# Mutating a nanobody against a Mucilaginibacter DUF2199 protein

Target, a DUF2199 domain-containing protein from Mucilaginibacter: MGAFNILKTEIPCINCNKLFPVEIQFKFGFKRQLKYQLYEKIIRTDGEDKGKGDIGAPNLPAVNVYGIAENAVCPYCSFFNPEEFDIRVEYDVLKKVNVMKDYQRYLSGNEGNYYEI

Starting nanobody, numbered sequentially along the chain: DVQLVESGGGLVHPGGSLRLSCAASGRTSSIRVMGWFRQAPGKDREFVAAIRWRSGRTYYADSVQGRFTISRDNDKNSVYLQMNSLKPEDTAVYYCAAAVRNLFKFDPDEFDYWGRGTQVTVSS

Predicted starting complex, target first:
Amino acid sequence: MGAFNILKTEIPCINCNKLFPVEIQFKFGFKRQLKYQLYEKIIRTDGEDKGKGDIGAPNLPAVNVYGIAENAVCPYCSFFNPEEFDIRVEYDVLKKVNVMKDYQRYLSGNEGNYYEI
Amino acid sequence: DVQLVESGGGLVHPGGSLRLSCAASGRTSSIRVMGWFRQAPGKDREFVAAIRWRSGRTYYADSVQGRFTISRDNDKNSVYLQMNSLKPEDTAVYYCAAAVRNLFKFDPDEFDYWGRGTQVTVSS
Repeated sequence: MGAFNILKTEIPCINCNKLFPVEIQFKFGFKRQLKYQLYEKIIRTDGEDKGKGDIGAPNLPAVNVYGIAENAVCPYCSFFNPEEFDIRVEYDVLKKVNVMKDYQRYLSGNEGNYYEI
Repeated sequence: DVQLVESGGGLVHPGGSLRLSCAASGRTSSIRVMGWFRQAPGKDREFVAAIRWRSGRTYYADSVQGRFTISRDNDKNSVYLQMNSLKPEDTAVYYCAAAVRNLFKFDPDEFDYWGRGTQVTVSS
């Protein structure tokens, strides 16, 4: 489990509409359990050729990154929310998070970690 | 610890059907994903189907899509594999597997617990 990064953000509960905190795990960039907020730039390895061990080429114009929340239970109403997300990343910046719409796009390559838009 | 027991394997003619069952016991509240894998003689263990325990979302290998259906019974801590339109190429030992964390991929090395397997043989 040390092979993923974490996006800390809030999502609205689909049952009670209250925002609650989630930690969304994803594999993109240098994956050493780094913690991010939205609008932060993905960290890449500097001293290695092409960032061996990094996921995805740097500074891609737009990608959706596969995200999984480990616990998507609303703390206010106990409703089990969606746990899979599209994380929009543009030029390595974490832009936004949406509930995943099309899992099939992830099946086409990149080990299911992301797809280019 | 989680223990997994498969049942329902057997011999069937091509075009036939079988339903496999996997009962989970022990620390089942930690399960996040359950799935089915298969291994034919001389081949690597390969992914067949998976289900996310909380959401119920299902996933299938291309070779079984449309023919196999994975399902779960929350009350019995059980997962099932309905196998229809069976082909000789489906002959294998089928293994139930469980993971205690959400998975990005359904590779065998990502699963924490395994059953002993049940033989499925499809032949004329």

All structures and binding changes described here were predicted by computation, not measured.

## p.Leu103Tyr

The CDR3 mutation p.Leu103Tyr was predicted to be tolerated, without benefit, so the starting nanobody remained the working design. Leucine had only grazed target Ile68, and tyrosine merely brushed Gln25 and Glu70. The pose shifted, trading interactions: binder Arg101 gained a salt bridge to target Glu70, while binder Arg52 lost its bridge to Glu84.

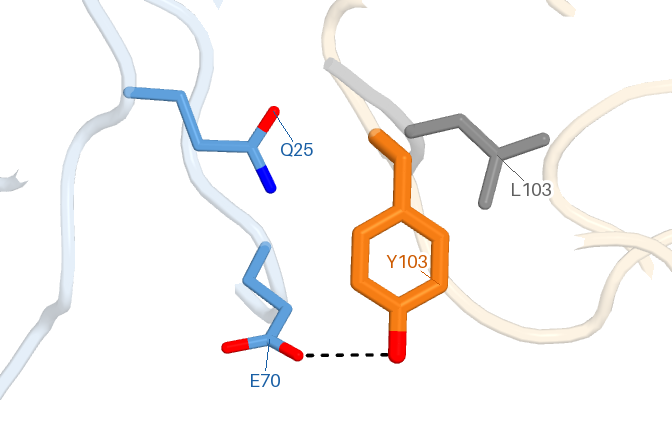
The p.Leu103Tyr site, old binder overlaid on the new pose, with the old side chain gray, the new orange, and target Gln25 and Glu70 blue. In every panel, a dashed line is a polar contact in that particular model; the description keeps to bonds found in a majority of the models.

## p.Ser55Gly/p.Tyr59Ser

Together, p.Ser55Gly/p.Tyr59Ser underperformed in silico and were dropped. In CDR2, Ser55 had rested against target Phe80, while Tyr59 hydrogen-bonded to target Glu84 and leaned on Tyr103. No reliable pose emerged. Serine probably lacked the tyrosine's reach, though glycine may also have loosened the loop.

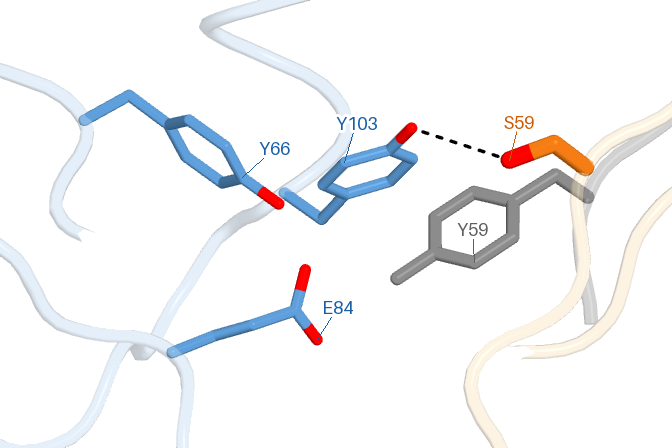
The p.Tyr59Ser site with target Tyr66, Glu84 and Tyr103.

## p.Arg52Tyr

The CDR2 mutation p.Arg52Tyr was predicted to weaken binding and was discarded. Arginine had hydrogen-bonded to target Tyr66 and formed a salt bridge with Glu84, both strand residues. The variant could not be placed with confidence, plausibly because a neutral ring cannot replace that charge pairing.

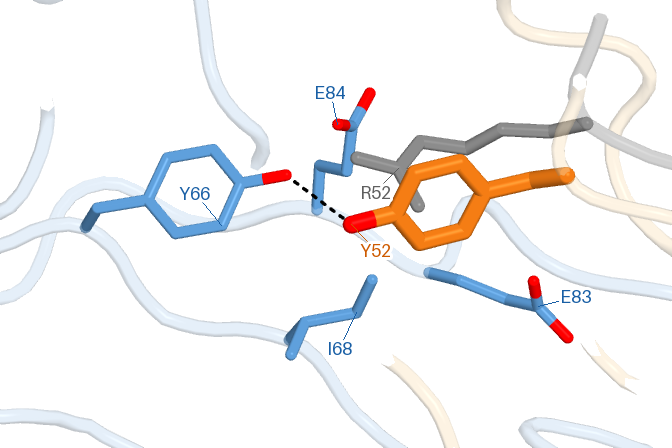
The p.Arg52Tyr site with target Tyr66, Ile68, Glu83 and Glu84.

## p.Asp107Ser

In CDR3, p.Asp107Ser gave a predicted loss and was not kept. Aspartate had made no persistent target contact and the variant's pose was uncertain, so contacts did not explain the result.

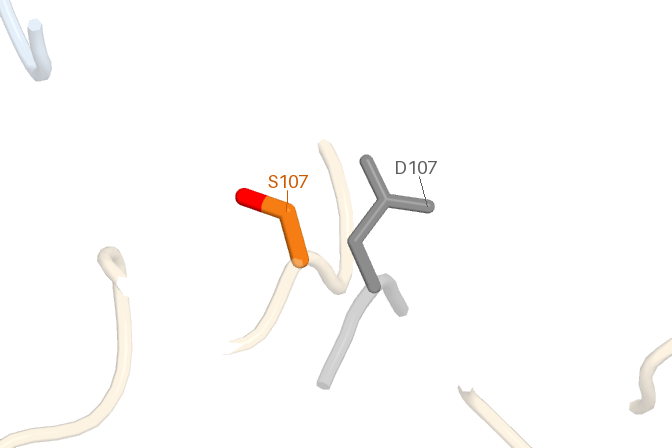
The p.Asp107Ser site, with no target residue near enough to draw.

## p.Ser55Asp/p.Phe104Pro

The pair p.Ser55Asp/p.Phe104Pro was predicted to be damaging and was set aside. Binder Phe104 had nestled among target Gln25, Phe26, Lys27, Tyr66 and Ile68. Proline removes that aromatic surface and constrains the backbone, while aspartate would bring charge beside target Phe80. Either could account for the lack of a dependable pose.

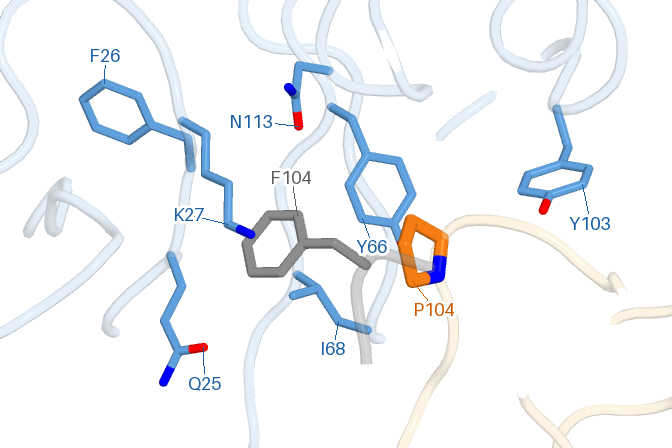
The p.Phe104Pro site with target residues including Gln25, Phe26, Lys27, Tyr66 and Ile68.

## p.Asn102Gln/p.Lys105Trp

The CDR3 variant p.Asn102Gln/p.Lys105Trp was predicted to strengthen binding and became the working design. Glutamine preserved asparagine's contact with target Ile68 and its hydrogen bond to the Ala69 backbone, and the residue added bonds to Glu70 and Glu83. Where lysine had skimmed target Glu111, tryptophan lay against Tyr103, Glu111 and Gly112 and hydrogen-bonded to the Glu111 backbone. The longer amide, the broad indole or both may have helped.

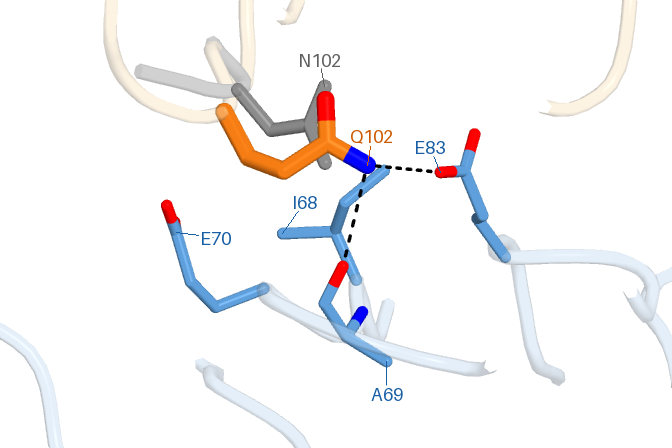
The p.Asn102Gln site with target Ile68, Ala69, Glu70 and Glu83.

## p.Arg32His/p.Arg101Phe/p.Gln102Asp

Combining p.Arg32His/p.Arg101Phe/p.Gln102Asp produced a large predicted loss, and the variant was dropped. Both binder arginines had lightly touched target Glu70, and Gln102 had bonded to Glu70 and Glu83. No trustworthy pose resulted, but removing positive charges and adding a negative one beside these glutamates probably caused repulsion.

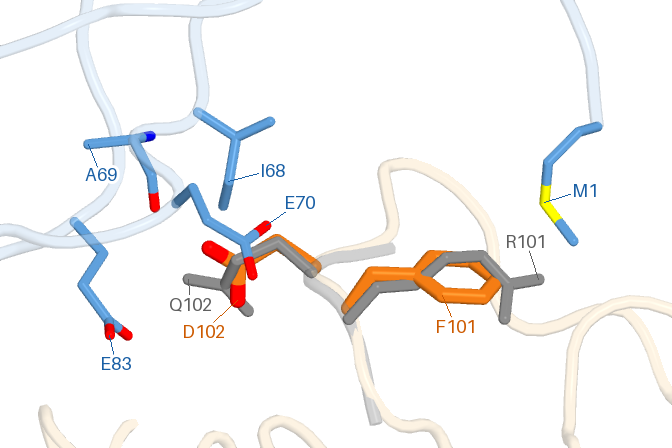
The p.Gln102Asp and p.Arg101Phe sites, overlaid on the earlier pose, with target Met1, Ile68, Ala69, Glu70 and Glu83.

## p.Gln102Tyr

Alone, p.Gln102Tyr was predicted to be severely damaging, so glutamine stayed. The pose was unresolved; a bulky, rigid ring presumably could not reproduce the amide's hydrogen bonding between target Ala69 and Glu83.

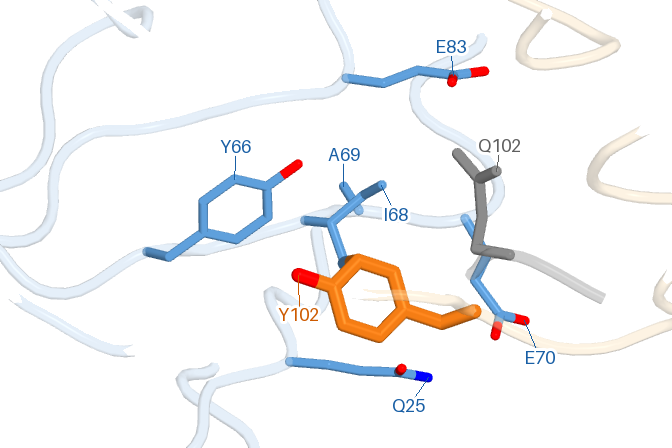
The p.Gln102Tyr site with target residues including Ile68, Ala69, Glu70 and Glu83.

## p.Ser55Phe

The p.Ser55Phe variant outperformed the working design in silico and replaced it. Serine had by then been hydrogen-bonding to target Glu83. Phenylalanine gave up that bond but spread across target Asn81, Pro82 and Glu83, suggesting that covering this loop was worth more. Proline often makes a good partner for an aromatic face.

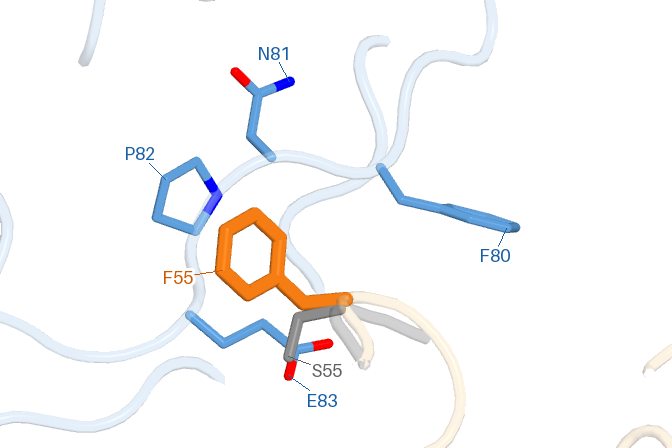
The p.Ser55Phe site with target Phe80, Asn81, Pro82 and Glu83.

## p.Phe55Ile/p.Phe106Met

With p.Phe55Ile/p.Phe106Met, binding was predicted to weaken, and both phenylalanines were retained. Isoleucine met target Phe80 and Glu83 but abandoned Asn81 and Pro82, and binder Arg54 lost contact with target Val73. A branched side chain may cover this loop less well, although Met106 also lacked Phe106's faint contact with target Tyr103.

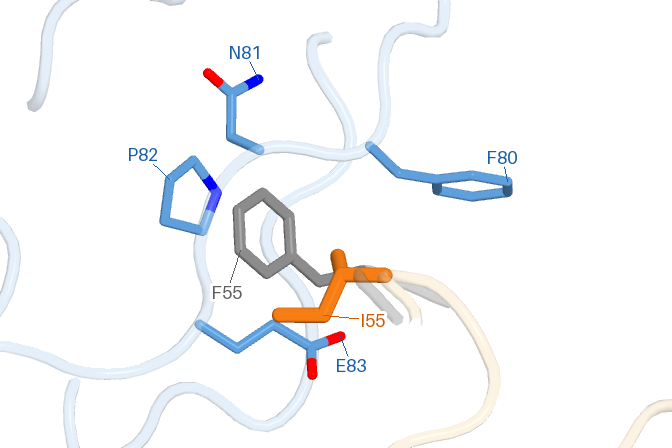
The p.Phe55Ile site with target Phe80, Asn81, Pro82 and Glu83.

## p.Arg57Gln/p.Asp107Pro

The combination p.Arg57Gln/p.Asp107Pro was predicted to be advantageous and was carried forward. Local contacts did not explain this: Gln57 forfeited a salt bridge to target Glu84, and Pro107, like aspartate, made no lasting contact. Elsewhere some contacts disappeared, but binder Arg32 gained a salt bridge to target Glu83, and the framework's Tyr60 backbone and Gln65 hydrogen-bonded to target Tyr103 and Gln104, respectively. The benefit may therefore have been indirect.

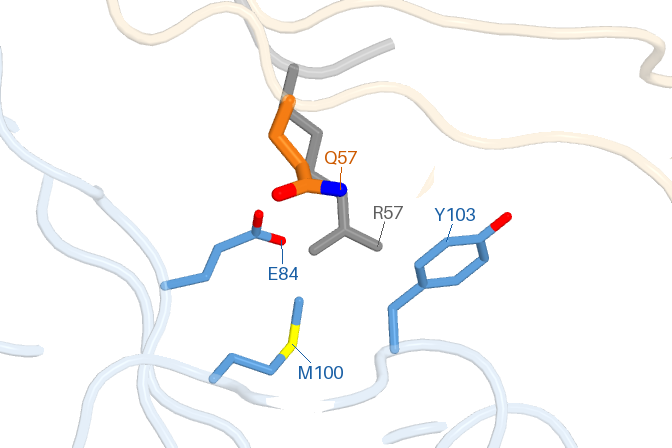
The p.Arg57Gln site with target Glu84, Met100 and Tyr103.

## p.Phe55Ser/p.Gln102Asn

The double reversion p.Phe55Ser/p.Gln102Asn underperformed in silico and was not adopted. Serine surrendered the ring's contacts with target Asn81 and Pro82, whereas asparagine still hydrogen-bonded to target Ala69 and Glu83. Given the earlier predicted gain from p.Ser55Phe alone, losing the ring probably contributed.

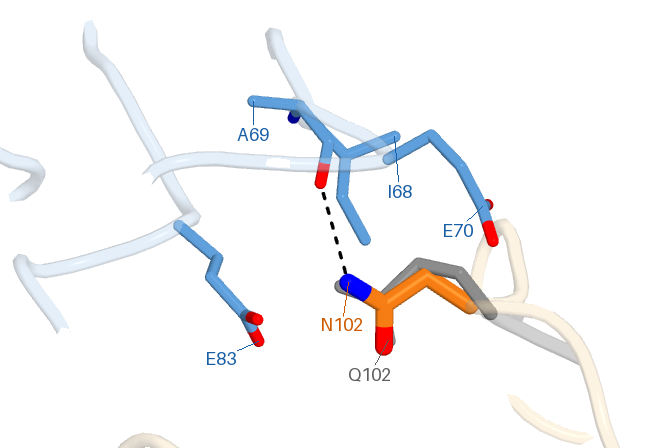
The p.Gln102Asn site with target Ile68, Ala69, Glu70 and Glu83.

## p.Arg54Trp/p.Phe55Tyr/p.Phe104Tyr

The variant p.Arg54Trp/p.Phe55Tyr/p.Phe104Tyr brought a predicted gain and became the working design. Trp54 kept arginine's contact with target Phe80 and added Val73, a hydrophobic patch suited to an indole. Tyr55 still covered target Asn81 and Pro82, and its backbone bonded to Glu83. Tyr104 stayed against target Lys27 and Tyr66, exchanging contacts with Phe4, Gln25 and Ile68 and a backbone bond to Tyr66 for a hydrogen bond to Asn113. The individual contributions could not be separated.

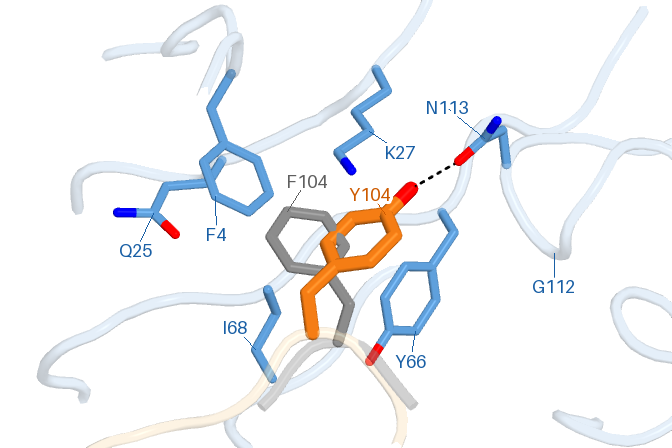
The p.Phe104Tyr site with target residues including Lys27, Tyr66, Ile68 and Asn113.

## p.Trp105His

The mutation p.Trp105His was predicted to weaken binding sharply and was rejected. Tryptophan had lain against target Tyr66, Gly112 and the helical residues Tyr103, Tyr106 and Leu107. The smaller, more polar histidine held no stable contact, and the framework's hydrogen bonds to target Tyr103 vanished too, suggesting that the indole anchored this side of the interface.

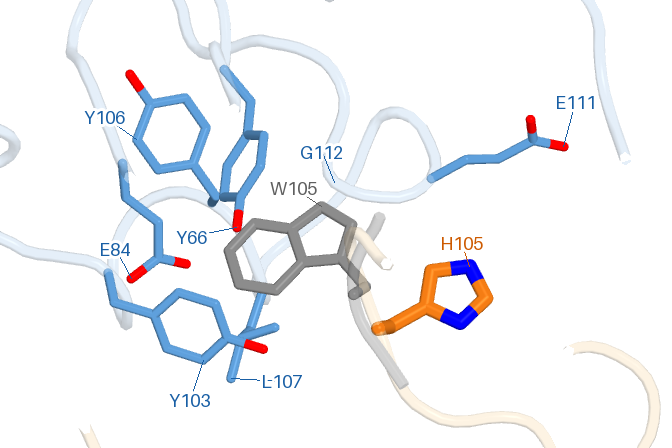
The p.Trp105His site with target residues including Tyr66, Tyr103, Tyr106, Leu107 and Gly112.

## p.Tyr104Asn

For p.Tyr104Asn, the predicted loss was large, and tyrosine stayed. No convincing pose was found. Asparagine can form hydrogen bonds, but was probably too small to cover target Lys27 and Tyr66 while reaching Asn113.

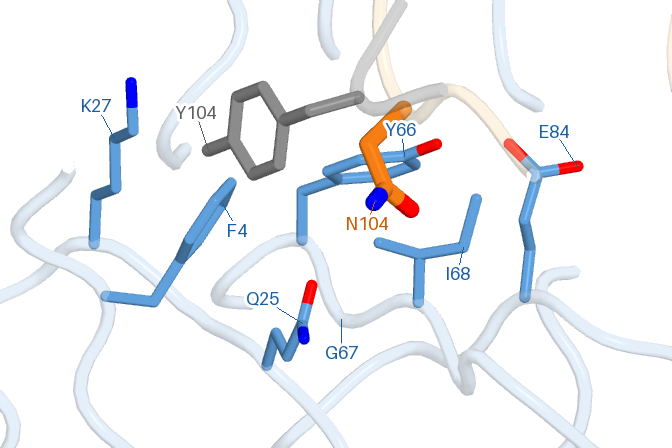
The p.Tyr104Asn site, overlaid on the earlier pose, with target residues including Lys27, Tyr66 and Ile68.

## The final design and what the target favored

The best design carried p.Arg54Trp/p.Ser55Tyr/p.Arg57Gln/p.Asn102Gln/p.Phe104Tyr/p.Lys105Trp/p.Asp107Pro. It far outperformed the starting nanobody in silico, with a confidently predicted interface.

Final sequence: DVQLVESGGGLVHPGGSLRLSCAASGRTSSIRVMGWFRQAPGKDREFVAAIRWWYGQTYYADSVQGRFTISRDNDKNSVYLQMNSLKPEDTAVYYCAAAVRQLYWFPPDEFDYWGRGTQVTVSS

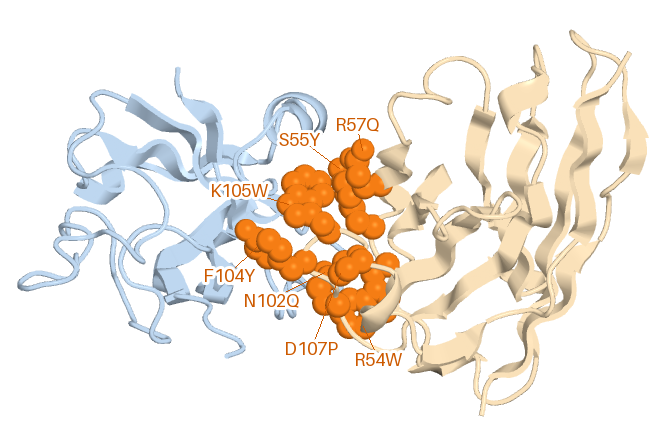
The final complex, with the target pale blue, the binder pale orange and side chains differing from the start as orange spheres.

The predictions favored aromatic side chains in both CDR2 and CDR3: Trp54 and Tyr55 over the target's loop surface at Val73 and Phe80 to Glu83, Tyr104 against target Lys27 and Tyr66, and Trp105 against the target's helix. They also favored positive or hydrogen-bonding partners for target Glu70, Glu83 and Glu84, supplied by binder Arg32, Arg52, Tyr59 and Gln102, with framework Tyr60 and Gln65 bonding to the helix.

The changes to avoid, by these predictions, were shrinking the aromatics at binder positions 104 and 105, or putting tyrosine at 52 or 102. Combined mutations also argued, less directly, against losing the rings at 55 and 59 or bringing negative charge toward target Glu70 and Glu83.